# Fitting a minibinder to a greasy patch with an acidic edge

A protein surface that mixes exposed hydrophobic side chains with acidic ones sets a binder two tasks. It must cover the greasy groups without crowding them, and find partners for nearby polar groups without burying a charge. The site here, on a glutaredoxin family protein from Exiguobacterium, posed that problem with its phenylalanines and leucines bordered by glutamates.

Target sequence: MKITVYTSENCTFCKLQKEFMLEKGLNYTNVNIYESKEKFDAFKSEDGIGTPLTIVEKDNGEKVKIHGFNLLEIEKQLQLSDNN

Starting minibinder, 68 residues: SLEELEKELDKVMGEAVKGNPKEFYDDIEKLAIKFFKEYKESDDEDERKIYKFYYNNLIFALIYIKRQ

Predicted complex (target, then binder):
């Protein structure tokens, strides 16, 4: 399973998601969408509206896009408990 | 306007994440209501997507803060 989070500087919801994912012990690749044209183009190719945008690529080839700080969808897709 | 609400969002959420987010729960909730109202009233599909995006983010921020 591979998790990518598209972020930007001064993104408060990205800060909340980073904190949430750290509390859950989740590893992910951070992609700052303004670091290069290639990173911004990648964000838009995933139909990015705003940050954060979370892409979950499961071992079975399934790909899930989570727009915004949707902690409930993150918990569902990663089979996490809502009491943690 | 969207620009005005985005500035208010930056201020409220910026202060909340720097300090104690629980102290800003009511402010964040009021802001979410403003974004939802604009979402319902807007006829511009691009603005509606952005208003809904921010509204959802604020709702989940409230859920996260309450769990802390």
């Amino acid at each position: 399973m591979k998790i990518t989070v598209y972020t930007s500087e001064n993104c408060t919801f990205c800060k909340l998601q980073k904190e949430f994912m750290l509390e859950k012990g989740l590893n992910y690749t951070n992609v700052n969408i303004y670091e290069s044209k290639e990173k911004f183009d990648a964000f838009k190719s995933e139909d990015g509206i705003g940050t954060p945008l979370t892409i979950v690529e499961k071992d079975n080839g399934e790909k899930v896009k989570i727009h915004g700080f949707n902690l409930l969808e993150i918990e569902k897709q990663l089979q996490l408990s809502d009491n943690n | 306007s969207l620009e005005e609400l985005e500035k208010e969002l930056d201020k409220v959420m910026g202060e909340a994440v720097k300090g104690n987010p629980k102290e800003f729960y009511d402010d964040i909730e009021k802001l979410a209501i403003k974004f939802f109202k604009e979402y319902k009233e807007s006829d511009d599909e691009d603005e509606r997507k952005i208003y809904k995006f921010y509204y959802n983010n604020l709702i989940f921020a409230l859920i996260y803060i309450k769990r802390q």

All structures and effects on binding described here were computed by a model, and none was measured.

At the start, binder helix 1 laid Leu9, Met13 and Val17 against the target stretch from Thr12 to Leu16. Binder helix 3 supplied the other contacts, from Phe53 beside target Ile49 to Arg67 beside target Glu75. Each mutant was made from, and compared with, the best design so far.

## 1. R67F

R67F brought a large predicted loss. Binder Arg67 had formed a salt bridge with target Glu75, whereas the phenylalanine rested against target Leu72. A hydrophobic contact was apparently a poor exchange for the charge pair.

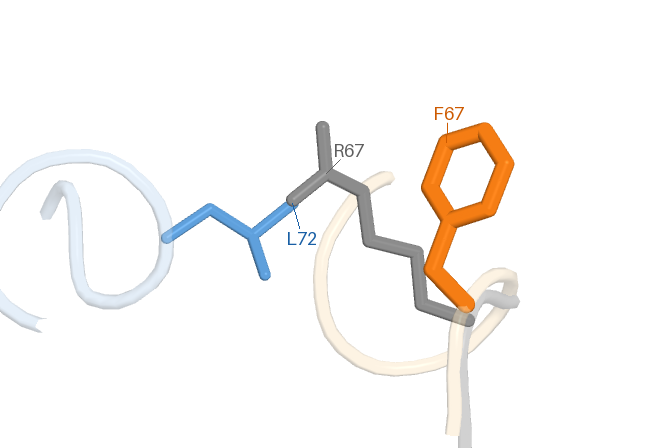
R67F beside target Leu72, with the old binder laid onto the new pose, the old side chain gray, the new one orange and the target blue. Here and below, any dashes link polar atoms that lie close in one sampled model; a bond that most other predictions lack is treated as absent in the text.

## 2. M13L+R67E

With M13L+R67E, the design was far less likely to bind, by the model. Binder Leu13 kept methionine's contacts with target Thr12 and Phe13 and added Leu16, while binder Glu67 touched Leu72 and had no salt bridge. Reversing a charge near target Glu75 was a plausible cause, though the two replacements were not separated.

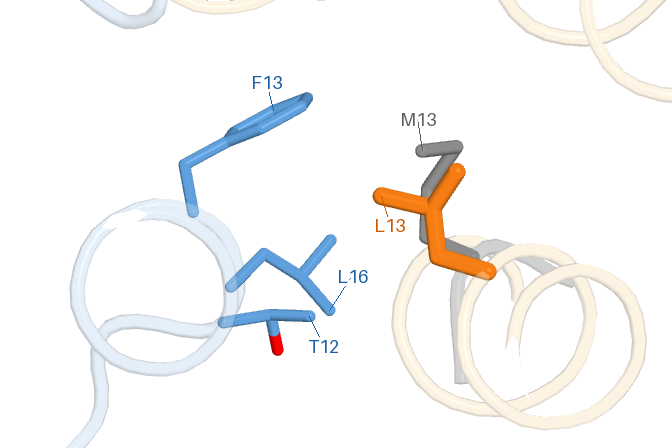
M13L near target Thr12, Phe13 and Leu16, with the old binder laid onto the new pose.

## 3. M13R

The predicted effect of M13R was strongly negative. The arginine still reached target Thr12 but lost target Phe13, as did binder Ala61. A charged group probably made a poor cover for that aromatic ring.

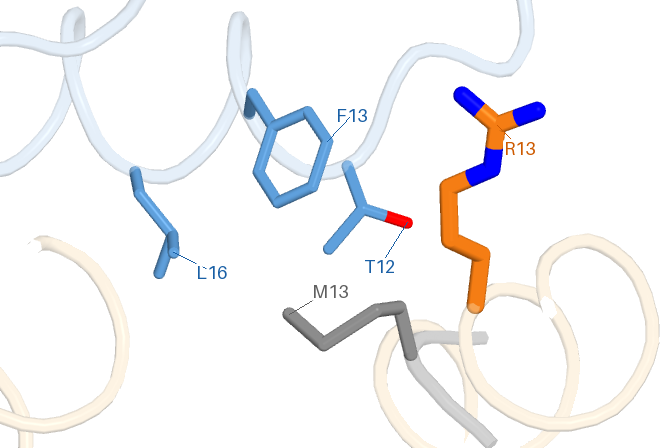
M13R with target Thr12, Phe13 and Leu16.

## 4. A61K

A61K was predicted to be highly deleterious. Binder Ala61, on helix 3, had sat against target Phe13, and the model could not place the mutant with confidence. There were thus no new contacts to interpret, but a long, charged lysine may not have fitted where a methyl group had.

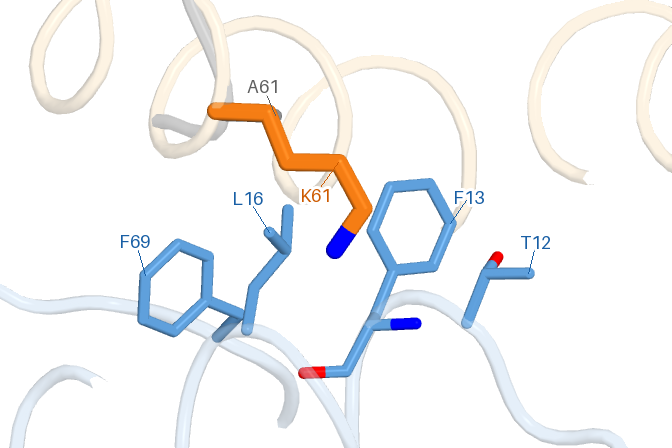
A61K laid onto the earlier design's pose, among target Thr12, Phe13, Leu16 and Phe69.

## 5. F60G

F60G gave a predicted gain and was carried forward. Binder Phe60 had contacted target Phe69, Asn70, Leu71 and Leu72, while glycine only grazed Phe69 and Leu71. Nearby on helix 3, binder Asn56 now met target Asn70 and binder Ile63 reached Leu72.

Glycine usually costs helix stability, and here it also gave up contacts. One reading is that the bulky ring had kept its neighbours from settling onto the target.

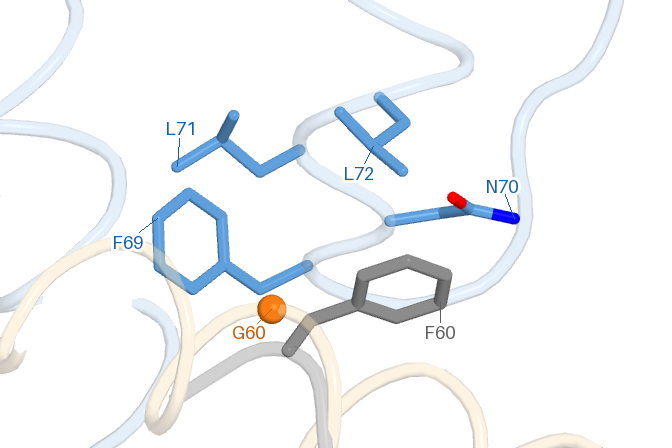
F60G opposite target Phe69, Asn70, Leu71 and Leu72.

## 6. R67S

R67S made binding less likely, by the model. In the best design so far, binder Arg67 paired with both target Glu75 and Asp82 and touched Asn84. Serine, short and uncharged, held no lasting contact, which suggested that reach and positive charge mattered here.

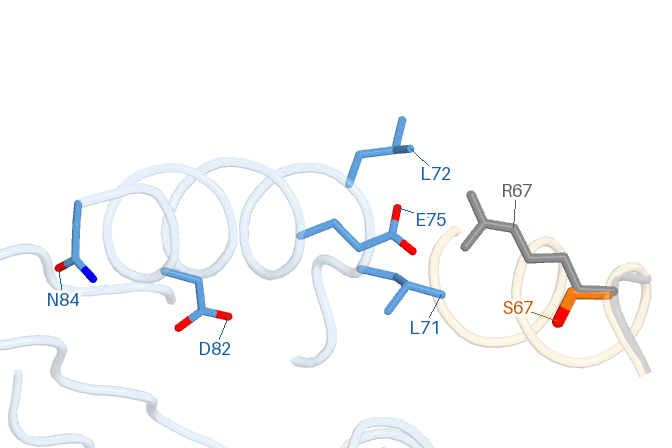
R67S with target Leu71, Leu72, Glu75, Asp82 and Asn84.

## 7. Q68A

For Q68A, the predicted effect was negative. The binder's last residue, Gln68, lay just beyond helix 3 and only brushed target Glu23, and alanine made no stable contact. So faint an interaction did not readily explain the loss.

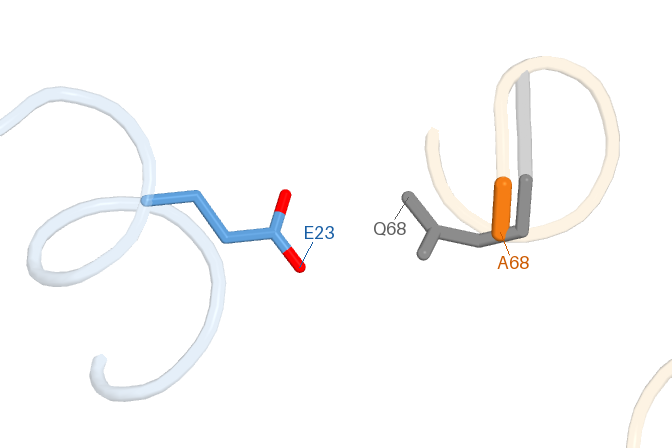
Q68A near target Glu23.

## 8. I50F

I50F was predicted to be neutral and was not kept. On binder helix 3, phenylalanine turned a glancing touch with target Ile49 into a fuller contact. Extra hydrophobic surface at this end of the interface seemed to count for little.

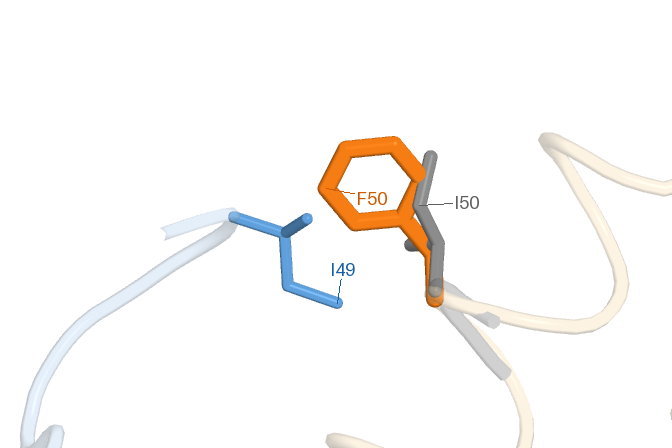
I50F beside target Ile49.

## 9. N57E

A predicted loss followed N57E. Like binder Asn57, the glutamate touched target Phe13 and Gly68 and hydrogen-bonded to the backbone of Phe69, but binder Phe53, Ala61 and Tyr64 each lost a contact. A carboxylate is costlier to remove from water than an amide, which may have mattered between two target phenylalanines.

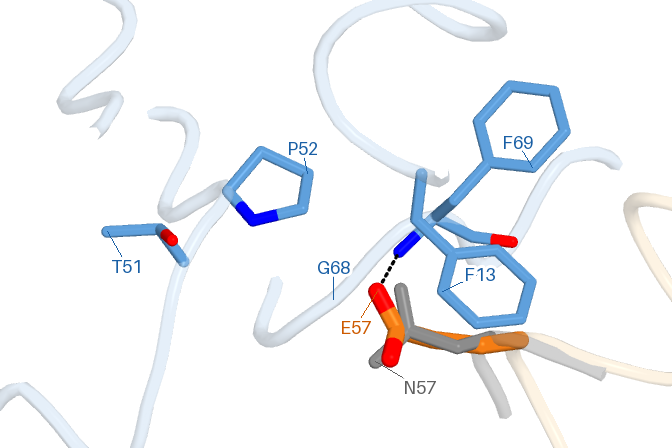
N57E among target Phe13, Thr51, Pro52, Gly68 and Phe69.

## 10. N56R+I63V

N56R+I63V left predicted binding about the same, and neither replacement was retained. Binder Arg56 traded asparagine's contact with target Asn70 for light touches on His67, Phe69 and Asn70. The smaller binder Val63 kept target Leu72 but lost Leu71. Either both changes were tolerated or their effects cancelled.

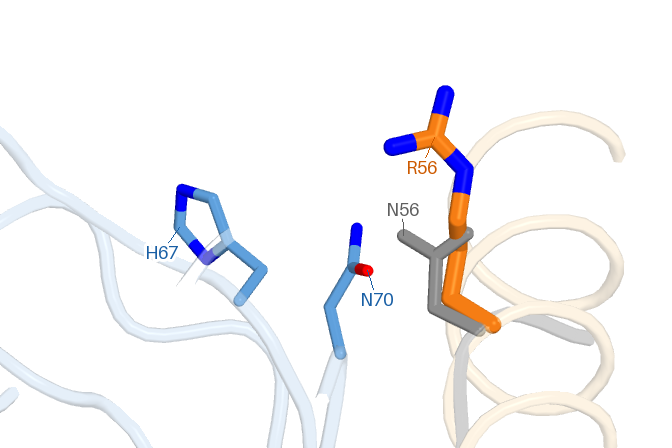
N56R near target His67 and Asn70.

## 11. F53M+N56S

The pair F53M+N56S was predicted to be deleterious. Binder Phe53 had spanned target Ile49, Gly50, Thr51, His67 and Gly68, and methionine let go of Thr51 and Gly68. Binder Ser56 still met target Asn70. A flat ring may have covered this glycine-rich surface better, although serine could have shared the blame.

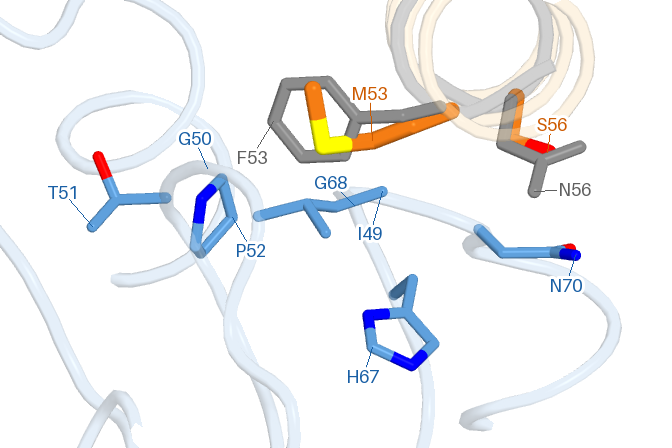
F53M+N56S with target Ile49 to Pro52, His67, Gly68 and Asn70.

## 12. I63M+Y64V

I63M+Y64V was much less likely to bind, by the model. Binder Tyr64 had lain against target Leu16, Phe20, Glu23, Phe69 and Leu71, with a hydrogen bond to Glu23, and valine reached only Phe69. Helix 1 also shed contacts. Since binder Met63 preserved those with target Leu71 and Leu72, the missing tyrosine was the likelier cause.

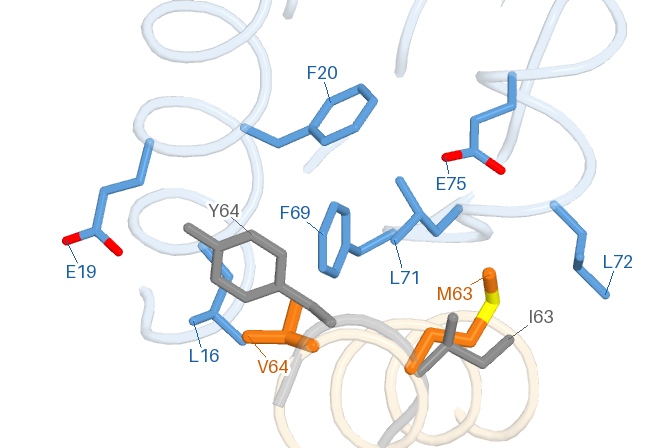
I63M+Y64V with target residues including Leu16, Phe20, Phe69, Leu71 and Leu72.

## 13. Y64F+R67E

Y64F+R67E produced a large predicted loss. Binder Phe64 kept the ring's contacts but lacked the hydroxyl that had bonded to target Glu23. Binder Glu67 gave up both salt bridges and put a negative charge near target Glu75. Repulsion probably contributed, and the hydroxyl's own worth remained unknown.

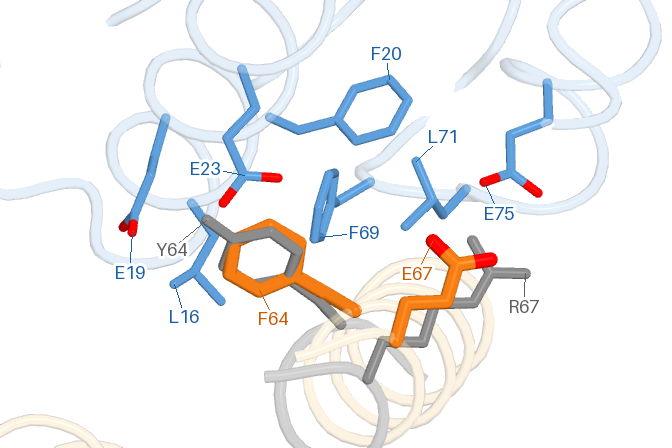
Y64F+R67E with target residues including Phe20, Glu23, Phe69 and Glu75.

## 14. M13L

On its own, M13L had a negative predicted effect. Leucine touched target Thr12 and Phe13 just as methionine had, but binder Val17 lost Thr12 and binder Arg67 came near the like-charged target Lys24. The branched side chain may have shifted how the binder sat.

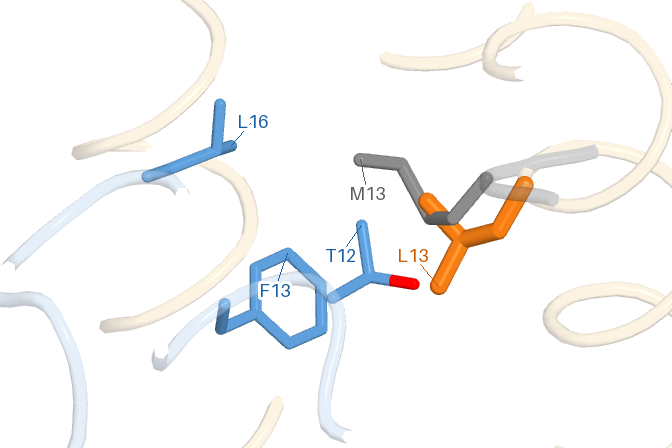
M13L against target Thr12, Phe13 and Leu16.

## 15. G14N+N56T

G14N+N56T was predicted to be beneficial and became the best design so far. On helix 1, binder Asn14 lightly touched target Thr12, where glycine had made no lasting contact. Binder Thr56 kept the contact with target Asn70, and binder Val17 regained target Leu16, lost with F60G. Replacing glycine may have steadied helix 1, or threonine may have fitted better, but neither could be credited alone.

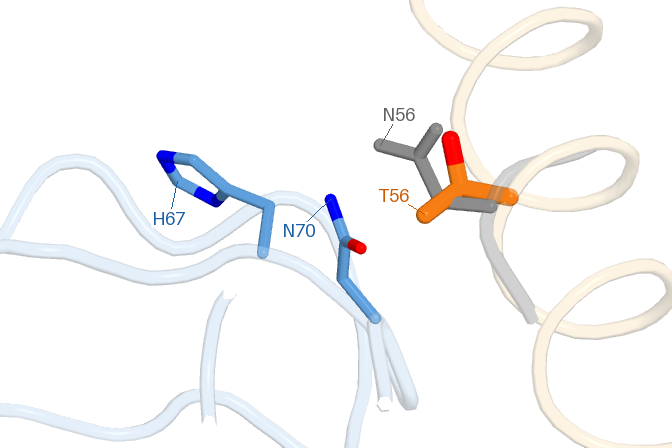
N56T beside target His67 and Asn70.

## 16. K49L+R67W

The model rated K49L+R67W less likely to bind. Binder position 49, on helix 3, only skimmed target Ile49 with either side chain. Binder Trp67 lay against target Phe20, Leu71, Leu72 and Glu75, but the salt bridges were gone. Broader contact again seemed unable to replace the charge.

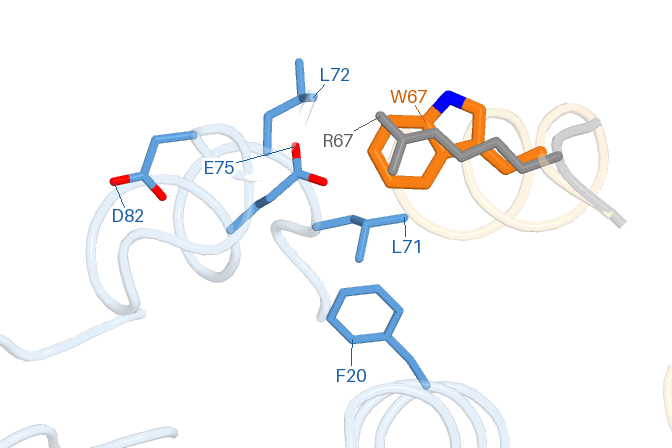
R67W among target Phe20, Leu71, Leu72, Glu75 and Asp82.

## 17. M13F+Q68P

A steep predicted loss came with M13F+Q68P. The new phenylalanine still met target Thr12 and Phe13, but binder Val17 lost Thr12 and Leu16. Binder Pro68 no longer brushed target Glu23, and its neighbour Arg67 lost target Asp82. The ring may have crowded helix 1, and proline may have distorted the binder's end.

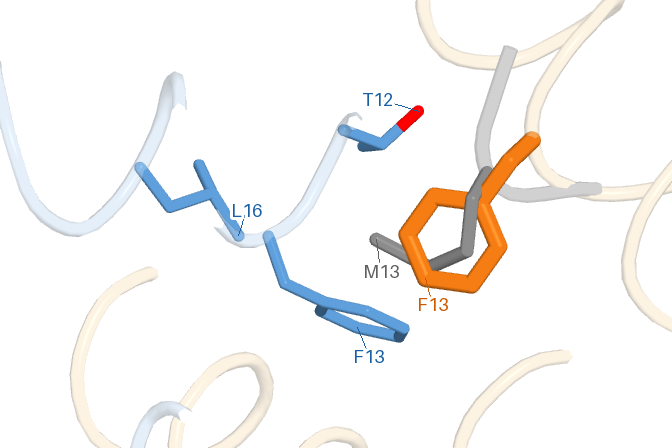
M13F with target Thr12, Phe13 and Leu16.

## 18. V17I+T56Q

V17I+T56Q made essentially no predicted difference and was not kept. Binder Ile17 contacted target Thr12 and Leu16, as valine had. Binder Gln56 only grazed target His67, Phe69 and Asn70, much like the earlier arginine, suggesting some latitude at that position.

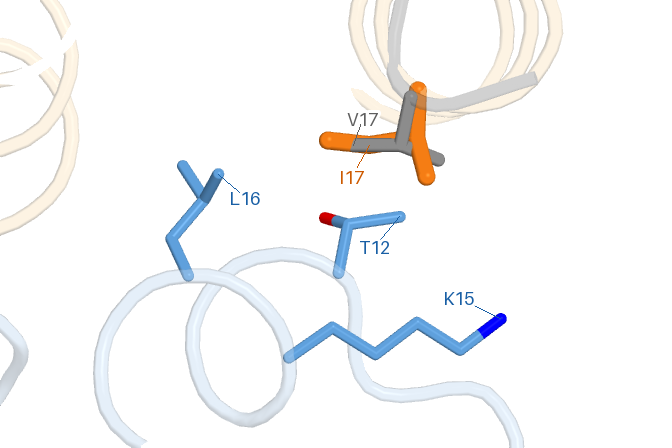
V17I near target Thr12, Lys15 and Leu16.

## The final design

The best design overall carried G14N+N56T+F60G. By the model, it was more likely to bind than the starting design, and its interface was predicted with confidence.

Final sequence: SLEELEKELDKVMNEAVKGNPKEFYDDIEKLAIKFFKEYKESDDEDERKIYKFYYTNLIGALIYIKRQ

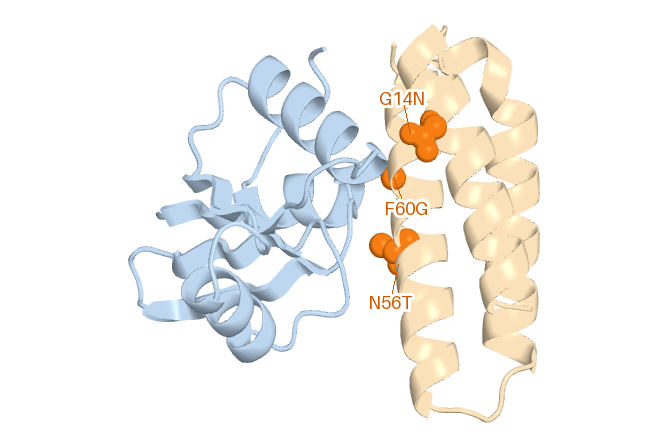
The final complex, with the target pale blue, the binder pale orange and the side chains that differ from the start as orange spheres.

## What this target wants

The predictions favored a close hydrophobic cover for target Phe13, built from binder Leu9, Met13, Leu58 and a small Ala61, with Val17 alongside on target Leu16. They also favored a neutral Asn57 bonding to the target backbone, and aromatic rings at binder positions 53 and 64, although those rings were changed only in double mutants. Binder Ile63 covered target Leu71 and Leu72, and Arg67 answered the acidic Glu75 and Asp82. Glycine was preferred to phenylalanine at position 60, and Asn14 and Thr56 were favored as a pair.

The changes to avoid, by the model, were charged side chains near target Phe13, leucine in place of the flexible binder Met13 (and possibly phenylalanine too), and loss of the positive charge at binder position 67. More contact alone did not reliably improve predicted binding, and fit and charge pairing appeared to matter more.